Researcher: What surface does this 74-residue minibinder cover on its target, a protein phosphatase from Actinomycetes?

The target sequence: MTGPGSTRIEEGGDVDRMTIGAFAVASGLTPKALRLYDELGLVTPAAVDPSSGYRCYDADQVGRARLVAELRRLGMPLARIGVLVDLPDDEAAADLAAWWRQVEHDTTARRHLVADLLARWRRETIMTTGAVRCVGASGLERGGREEQQDGAAWVGDRAVVADGFHGGGATASRIAVEAVIAADGSRVVDALAAAAARIGPTGDGGTTVTALWCDGSRVGVAHVGDSRAYLLRDGVLTRLTVDHTHVQSLIDEGRLTPEEAIDHPDRPRLTRALGTDEPDLHRRTARVGDRYLLCTDGVWALLDDAVLARTLTADAEPAPVVGKLLEQVREAGAPDNAACAVVDLVAPGNDERAVHHRRR

The starting binder: MLDERQIEILRREIDRFAERYRDVRTEEEKAAFRDAYKRFYRAVQEGMGPAGFSEDVQRWALRRMARMYLERMD

This is the structural model for those sequences.
Amino acid sequence: MTGPGSTRIEEGGDVDRMTIGAFAVASGLTPKALRLYDELGLVTPAAVDPSSGYRCYDADQVGRARLVAELRRLGMPLARIGVLVDLPDDEAAADLAAWWRQVEHDTTARRHLVADLLARWRRETIMTTGAVRCVGASGLERGGREEQQDGAAWVGDRAVVADGFHGGGATASRIAVEAVIAADGSRVVDALAAAAARIGPTGDGGTTVTALWCDGSRVGVAHVGDSRAYLLRDGVLTRLTVDHTHVQSLIDEGRLTPEEAIDHPDRPRLTRALGTDEPDLHRRTARVGDRYLLCTDGVWALLDDAVLARTLTADAEPAPVVGKLLEQVREAGAPDNAACAVVDLVAPGNDERAVHHRRR
Amino acid sequence: MLDERQIEILRREIDRFAERYRDVRTEEEKAAFRDAYKRFYRAVQEGMGPAGFSEDVQRWALRRMARMYLERMD
């Protein structure tokens, strides 16, 4: 059977042909779905009996129909399935892989939100006196890039942002974020070392990492790359991290001023990333009222310190503040991926009294 | 390495745009500026391709433009 105007129907009936009912069973689709997919050009019958109008399918079409069924189970939209199933196998494989990478990035934020909700409910059940507590949120914006290579998360007592780069960057940033989230808070540094080993030395991709954890009395920050951590304390915004970039080396050597670096074309050029050197470590006493910001350059390269300070000073919970930061990035067009996390240090053990007062 | 010629071309175009909109104060002026900015942003973004700006140069330009925009609108 070849060509649009040349259909060969073998003599002797339906030796290779299947009814729509039999084909539906073999392919995992319903007859109703098969009729729709005929209309949409997704799965077209091999022949239509001219006397009865019955749709007949070849057994060799089962593979295409099963692929459609499998892609539907993955949640792929019908329109995208239509494009994919007409591609050569190598291009179809690449399209599926790209689509799935996007699904995984979108799902990572949802997974961490679920983990955060569960952690919050666990904390509300177990009261701890004397230890400083953390409340936080994280957010992502893909922006005008085809792929999300930034990562961000907040769970319980720790937060992380990561900026993945080059072809393997999305995988690298995801590995780094998952490692921080899976760790006990006190073991974040060990988790990052293990993540570095999993990412491995490749010319294909890597990631920055800036992670924060609180153990109830101390705050730790681990940093490698050009993402940043800031502290808002007593109305004053202070950057805690130093960028691991070529332009920062020039600044340190006195060959470039910080003002000249802002728009320097090589500003994104890293000198360090996760796996090339040990992260910088910062530790400080946990203090109630402190607000920390972690962000990738999709945020801090657009929003100057004055904008960051004003937004962070707002009398609002971390989640609305994260939302406002990303809204500002989107208003300007979001030229790159952006990620941030905001973490508040709050009083231990007495939040129930504050909640009861607000409910009056 | 970034293409220095492409950087200089875009720097001049961004600086001309920024000077044209140096004083944006009223809501009417902000609305006009926002519309002009979106057209300029799209033009730089669509300059991508085999004969256009490299992705790195485009990203540098769009970031510089975004900072200028936020400064004027803030």

Modeller: It covers a patch of helices and loops, mainly with its third helix. The target offers nonpolar surface at Pro265, Leu302, Ala332 and Pro335, among charged residues such as Asp263, Arg267 and Asp336. The structures and outcomes here are computed rather than measured, so every binding effect is a prediction.

Researcher: Each step mutates the baseline, the best binder so far. Does A66G enhance binding?

Modeller: Yes, it enhances predicted binding and becomes the baseline. Ala66 in helix 3 rests against target Leu302, whereas glycine only grazes Leu302 and Ala332. Binder Trp60 also loses its packing against target Pro265. These lighter contacts don't explain the gain.

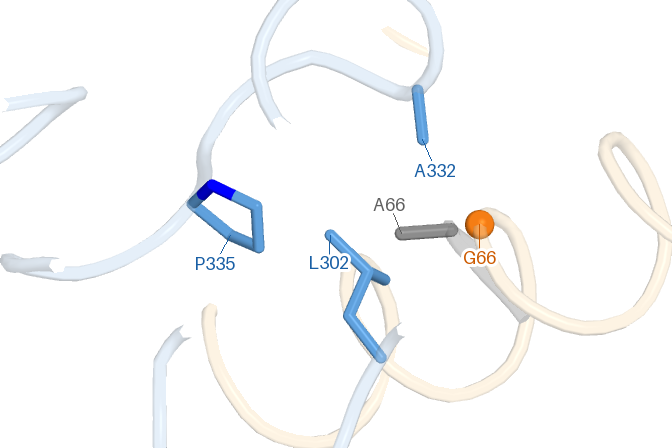
A66G, with the old residue gray, the new one orange, and target Leu302, Ala332 and Pro335 blue. Each close-up shows one of several predicted models, with close polar atoms joined by dashes; a bond that most other predictions lack is treated as absent in the text.

Researcher: With R59Q+R67G, would the binder hold on more firmly?

Modeller: No, far less firmly, in the prediction. In helix 3, Arg59 hydrogen-bonds to the backbone of target Pro335, while Arg67 pairs with target Asp263 and lies against Ile262, Ala301 and Leu302. The variant has no reliable placement, perhaps because it gives up these interactions.

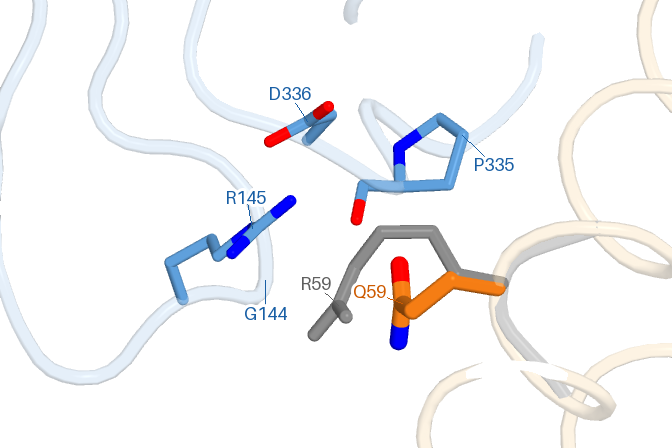
R59Q overlaid on the baseline pose, beside target Arg145, Pro335 and Asp336.

Researcher: Does Y41Q+R63E bind less well than the baseline?

Modeller: Yes, it is predicted to bind far less well. Tyr41 in helix 2 hydrogen-bonds to the backbone of target Gly333, and Arg63 in helix 3 forms a salt bridge with target Asp336. Glutamine may fall short and glutamate may repel Asp336, but the new arrangement is uncertain.

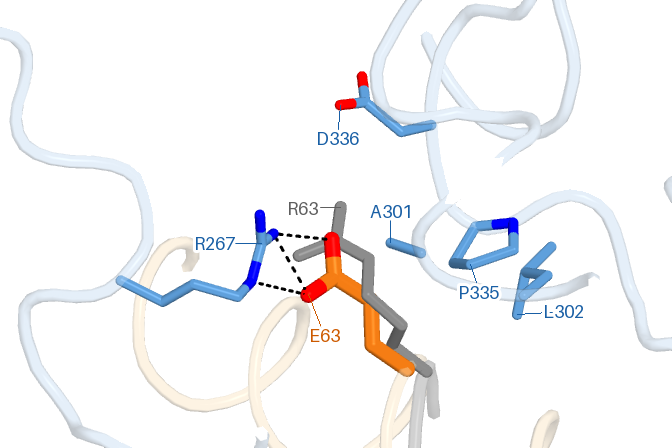
R63E among target Arg267, Ala301, Leu302, Pro335 and Asp336.

Researcher: Suppose I claim R64F+Y69T is a better binder. Do you agree?

Modeller: I disagree; modelled binding is much worse. In helix 3, Arg64 pairs with target Asp263 and Tyr69 hydrogen-bonds to target Glu331. No dependable complex emerges, possibly because phenylalanine lacks the charge, threonine lacks the reach, or both.

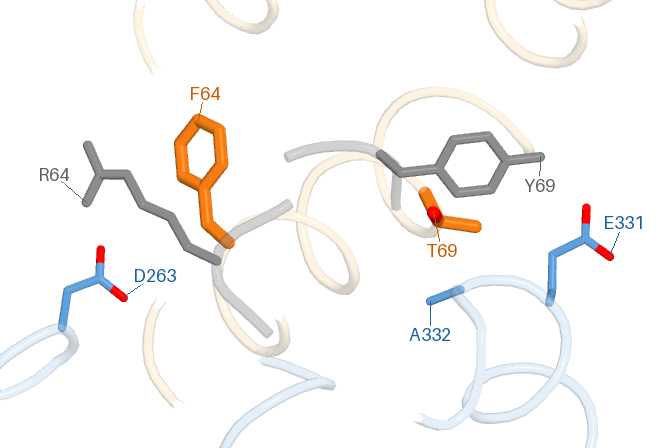
R64F+Y69T overlaid on the baseline pose, with target Asp263, Glu331 and Ala332.

Researcher: Does E13A improve complementarity at the interface?

Modeller: No, predicted binding is essentially unchanged. Neither glutamate nor alanine at this helix 1 position keeps contact with the target, so the baseline stands.

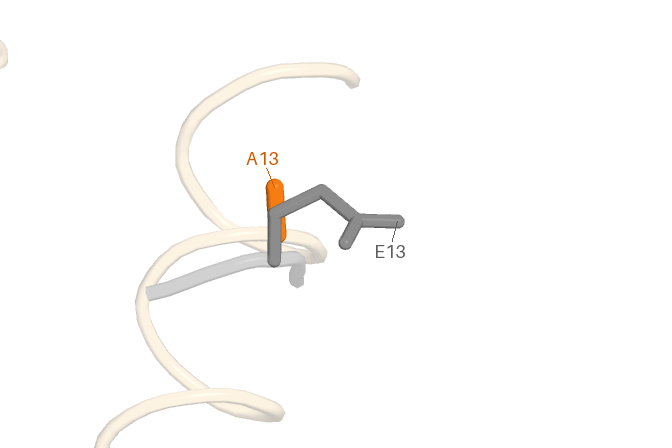
E13A, with no target residue near enough to draw.

Researcher: Does D74A enhance binding?

Modeller: No, computed binding stays about level, and the mutation is left out. The binder's terminal residue only brushes target Arg310 as either aspartate or alanine, so its charge seems to add little here.

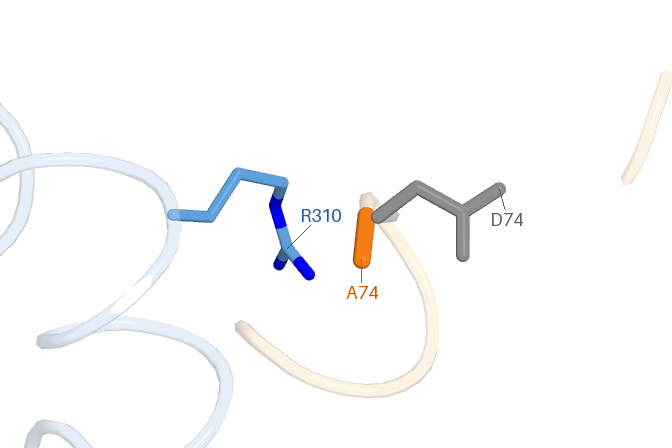
D74A beside target Arg310.

Researcher: Would L2W+W60I give a firmer hold?

Modeller: No, a weaker one is expected. In the binder's opening loop, Trp2 keeps leucine's contact with target Pro265 and adds a hydrogen bond to Asp266. In helix 3, Ile60 meets Pro265 but lacks tryptophan's hydrogen bond to the target's Asp263 backbone, and binder Arg67 leaves target Ile262. The losses may outweigh the gains.

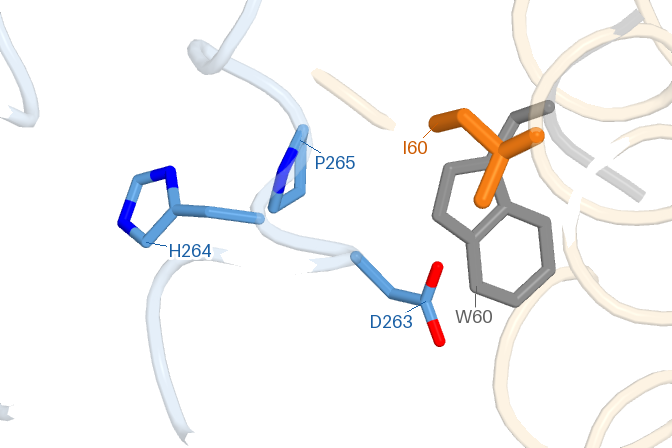
W60I beside target Asp263, His264 and Pro265.

Researcher: Does R34H+R59Q bind less well than the baseline?

Modeller: Yes, far less well as modelled, with no trustworthy placement. Arg34 in helix 2 forms a salt bridge with target Glu331, which histidine probably cannot keep. Binder Arg59 lies against target Arg145 and Asp336. Both variants containing R59Q fare badly, which casts suspicion on it without isolating it.

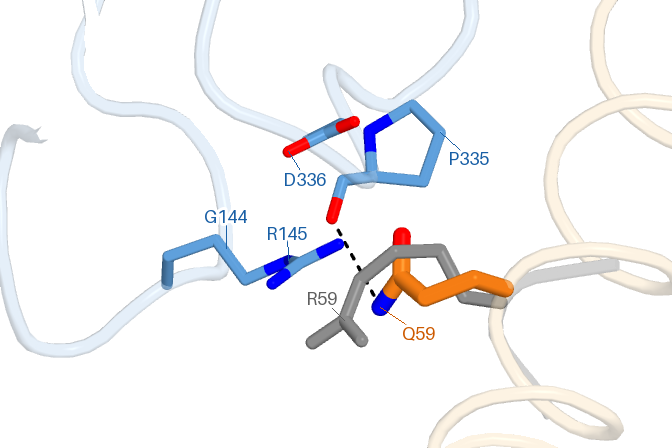
R59Q near target Gly144, Arg145, Pro335 and Asp336.

Researcher: My claim is that L70R+D74R beats the baseline. Agree or disagree?

Modeller: Disagree; predicted binding is far worse. Leu70 in helix 3 sits against target Ala332, and binder Asp74 is near target Arg310. Arginines could put charge on a nonpolar patch and repel Arg310, though the variant's position is too uncertain to tell.

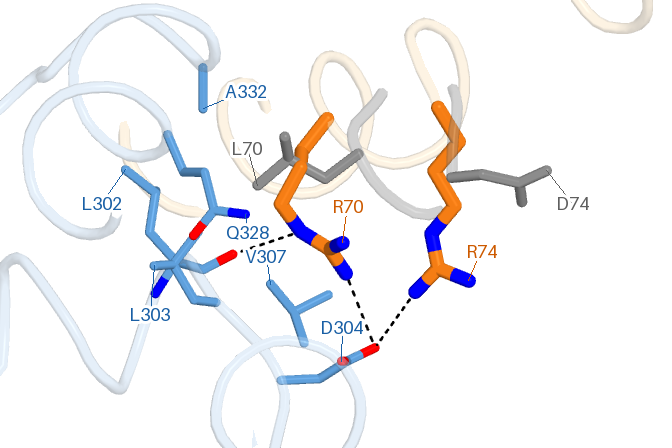
L70R+D74R with target Leu302, Leu303, Val307 and Ala332.

Researcher: Does R63M+L70V improve the fit to the target?

Modeller: Yes, predicted binding improves greatly, and both mutations join A66G in the baseline. Binder Arg63 pairs with target Asp336 but sits close to the positive Arg267. Methionine gives up that salt bridge, avoids the like charge and nestles against target Ala301, Leu302 and Pro335. Binder position 70 trades target Ala332 for Leu303 and Val307. Better nonpolar packing is a plausible cause, though neither mutation can be credited alone.

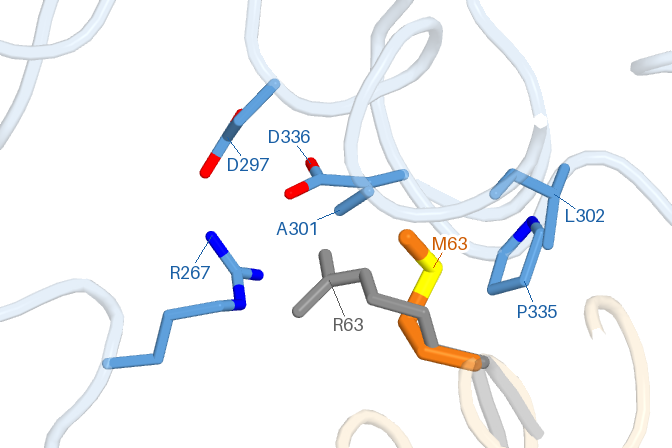
R63M among target Arg267, Ala301, Leu302, Pro335 and Asp336.

Researcher: Does G47A+D74A enhance binding?

Modeller: Yes, it enhances modelled binding, and both are carried forward. Position 47 in helix 2 has no lasting target contact either way. Binder Asp74 by now touches target Val307 and pairs with Arg310, which alanine merely skims. Elsewhere, binder Arg11 gains a salt bridge to target Asp263 and Trp60 settles against that residue, while binder Arg59 and Arg67 lose hydrogen bonds to the target backbone. Ala47 may steady its helix, but D74A's neutral result comes from a different baseline, so the credit stays uncertain.

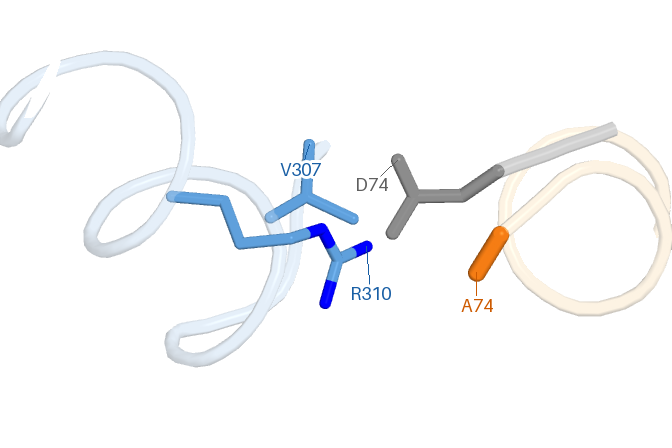
D74A near target Val307 and Arg310.

Researcher: Would the binder hold more firmly with R16E?

Modeller: No, about as firmly as before, by prediction, so Arg16 stays. This helix 1 position has no persistent target contact with either charge.

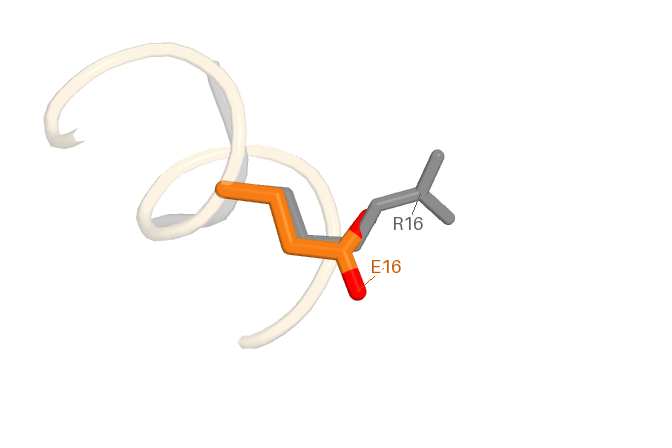
R16E, with no target residue within drawing range.

Researcher: Does L2V bind less well than the baseline?

Modeller: No, it is expected to bind about as well. Valine preserves leucine's nonpolar contact with target Pro265, which may be enough. Binder Arg67 gains a hydrogen bond to the target's Ile262 backbone without evident benefit, and Leu2 stays.

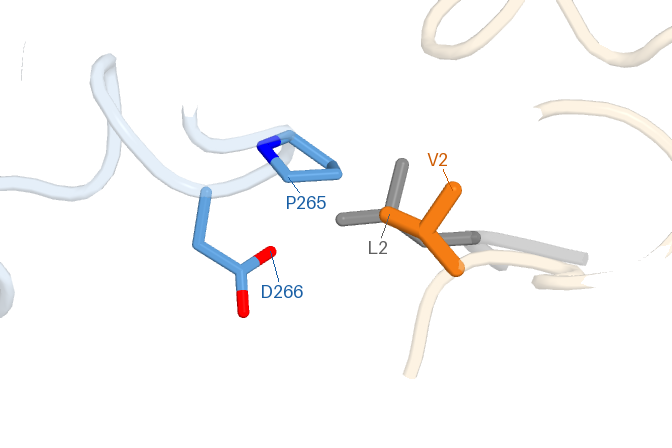
L2V beside target Pro265 and Asp266.

Researcher: Would you agree that E13A+R16E makes a better binder?

Modeller: I disagree; it is predicted to be about equal and isn't kept. Neither helix 1 position engages the target before or after, although binder Arg59 regains its hydrogen bond to the backbone of target Pro335.

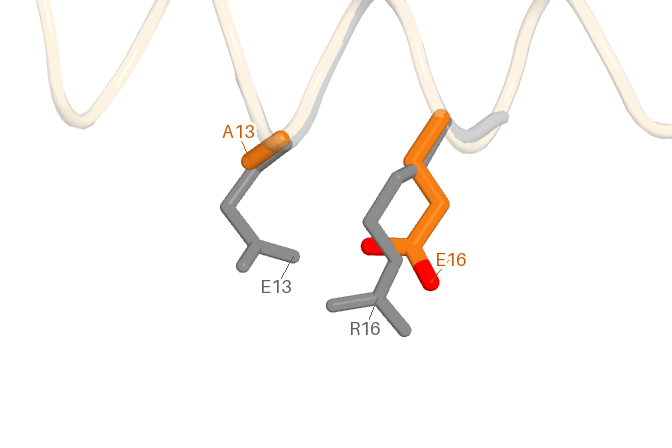
E13A+R16E, with no target residue close enough to show.

Researcher: Does R67K improve complementarity?

Modeller: No, computed binding worsens. Lysine keeps the contact with target Ile262 but loses arginine's packing against Ala301 and Leu302 and its salt bridge with Asp263. Binder Trp60 also stops pressing against Asp263. Since the charge is conserved, arginine's reach and broad, flat tip probably matter.

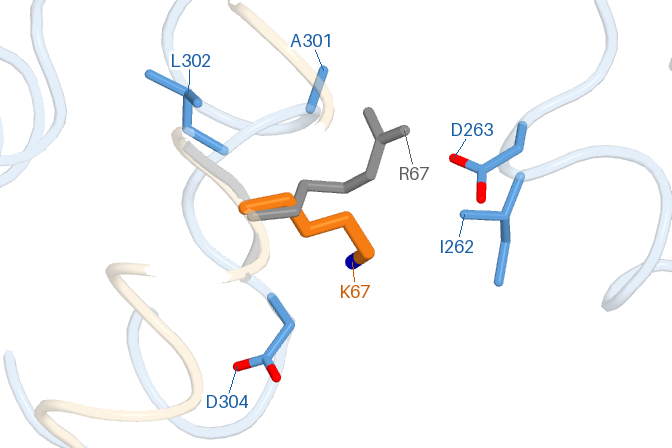
R67K among target Ile262, Asp263, Ala301 and Leu302.

Researcher: Does Q45E+E71R enhance binding?

Modeller: No, predicted binding is much the same, and the baseline stands. Position 45 in helix 2 makes no stable target contact in either form. In helix 3, Glu71 makes none either, and arginine only grazes target Asp304, apparently too lightly to help.

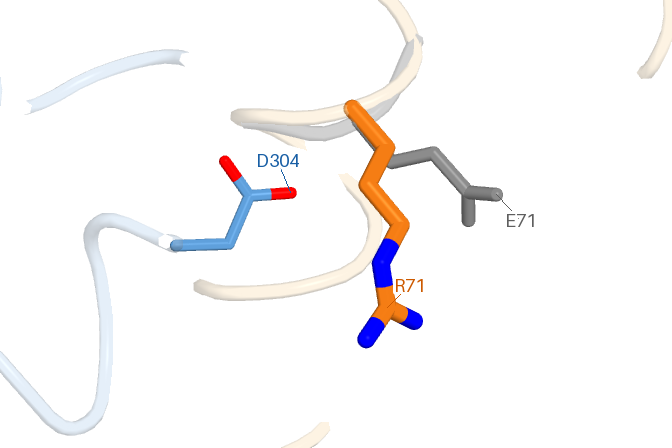
E71R beside target Asp304.

Researcher: With I9R+L10A, would the hold be firmer?

Modeller: No, the modelled hold is weaker. Neither helix 1 position steadily touches the target before or after, yet binder Arg11 and Trp60 lose their salt bridge and packing, respectively, with target Asp263. Binder Arg67 does regain a hydrogen bond to the target's Ala301 backbone. Replacing these bulky nonpolar residues may disturb how helix 1 sits within the binder.

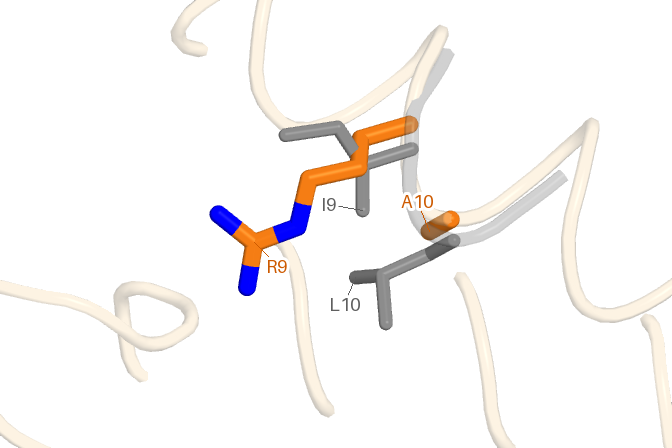
I9R+L10A, with no target residue near enough to appear.

Researcher: Which design is best overall?

Modeller: The one carrying G47A+R63M+A66G+L70V+D74A. It is predicted to bind far better than the start, with a confidently modelled interface.

Its sequence: MLDERQIEILRREIDRFAERYRDVRTEEEKAAFRDAYKRFYRAVQEAMGPAGFSEDVQRWALMRMGRMYVERMA

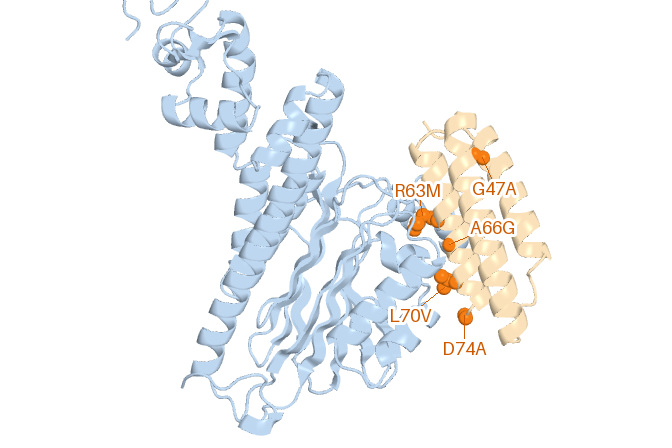
The final complex, with the target pale blue, the binder pale orange and the side chains changed from the start as orange spheres.

Researcher: So what does this target want from a binder?

Modeller: The predictions favor a helix 3 with a nonpolar center: Met63 against target Ala301, Leu302 and Pro335, tiny Gly66, and Val70 against target Leu303 and Val307. Target Asp263 is met by binder Arg11, Arg64 and Arg67, with Trp60 hydrogen-bonding to its backbone. Binder Tyr37, Tyr41 and Tyr69 cover the target from Glu331 to Gly333, while nonpolar binder residues 2 and 7 cover Pro265.

The predictions disfavor lysine at binder position 67. On the evidence of paired mutations only, they also argue against glutamate at 63, arginine at 70, and replacing Arg59, Trp60 or the nonpolar pair at 9 and 10. Binder positions 13, 16, 45 and 71 tolerate the charge changes tried, but offer no predicted gain.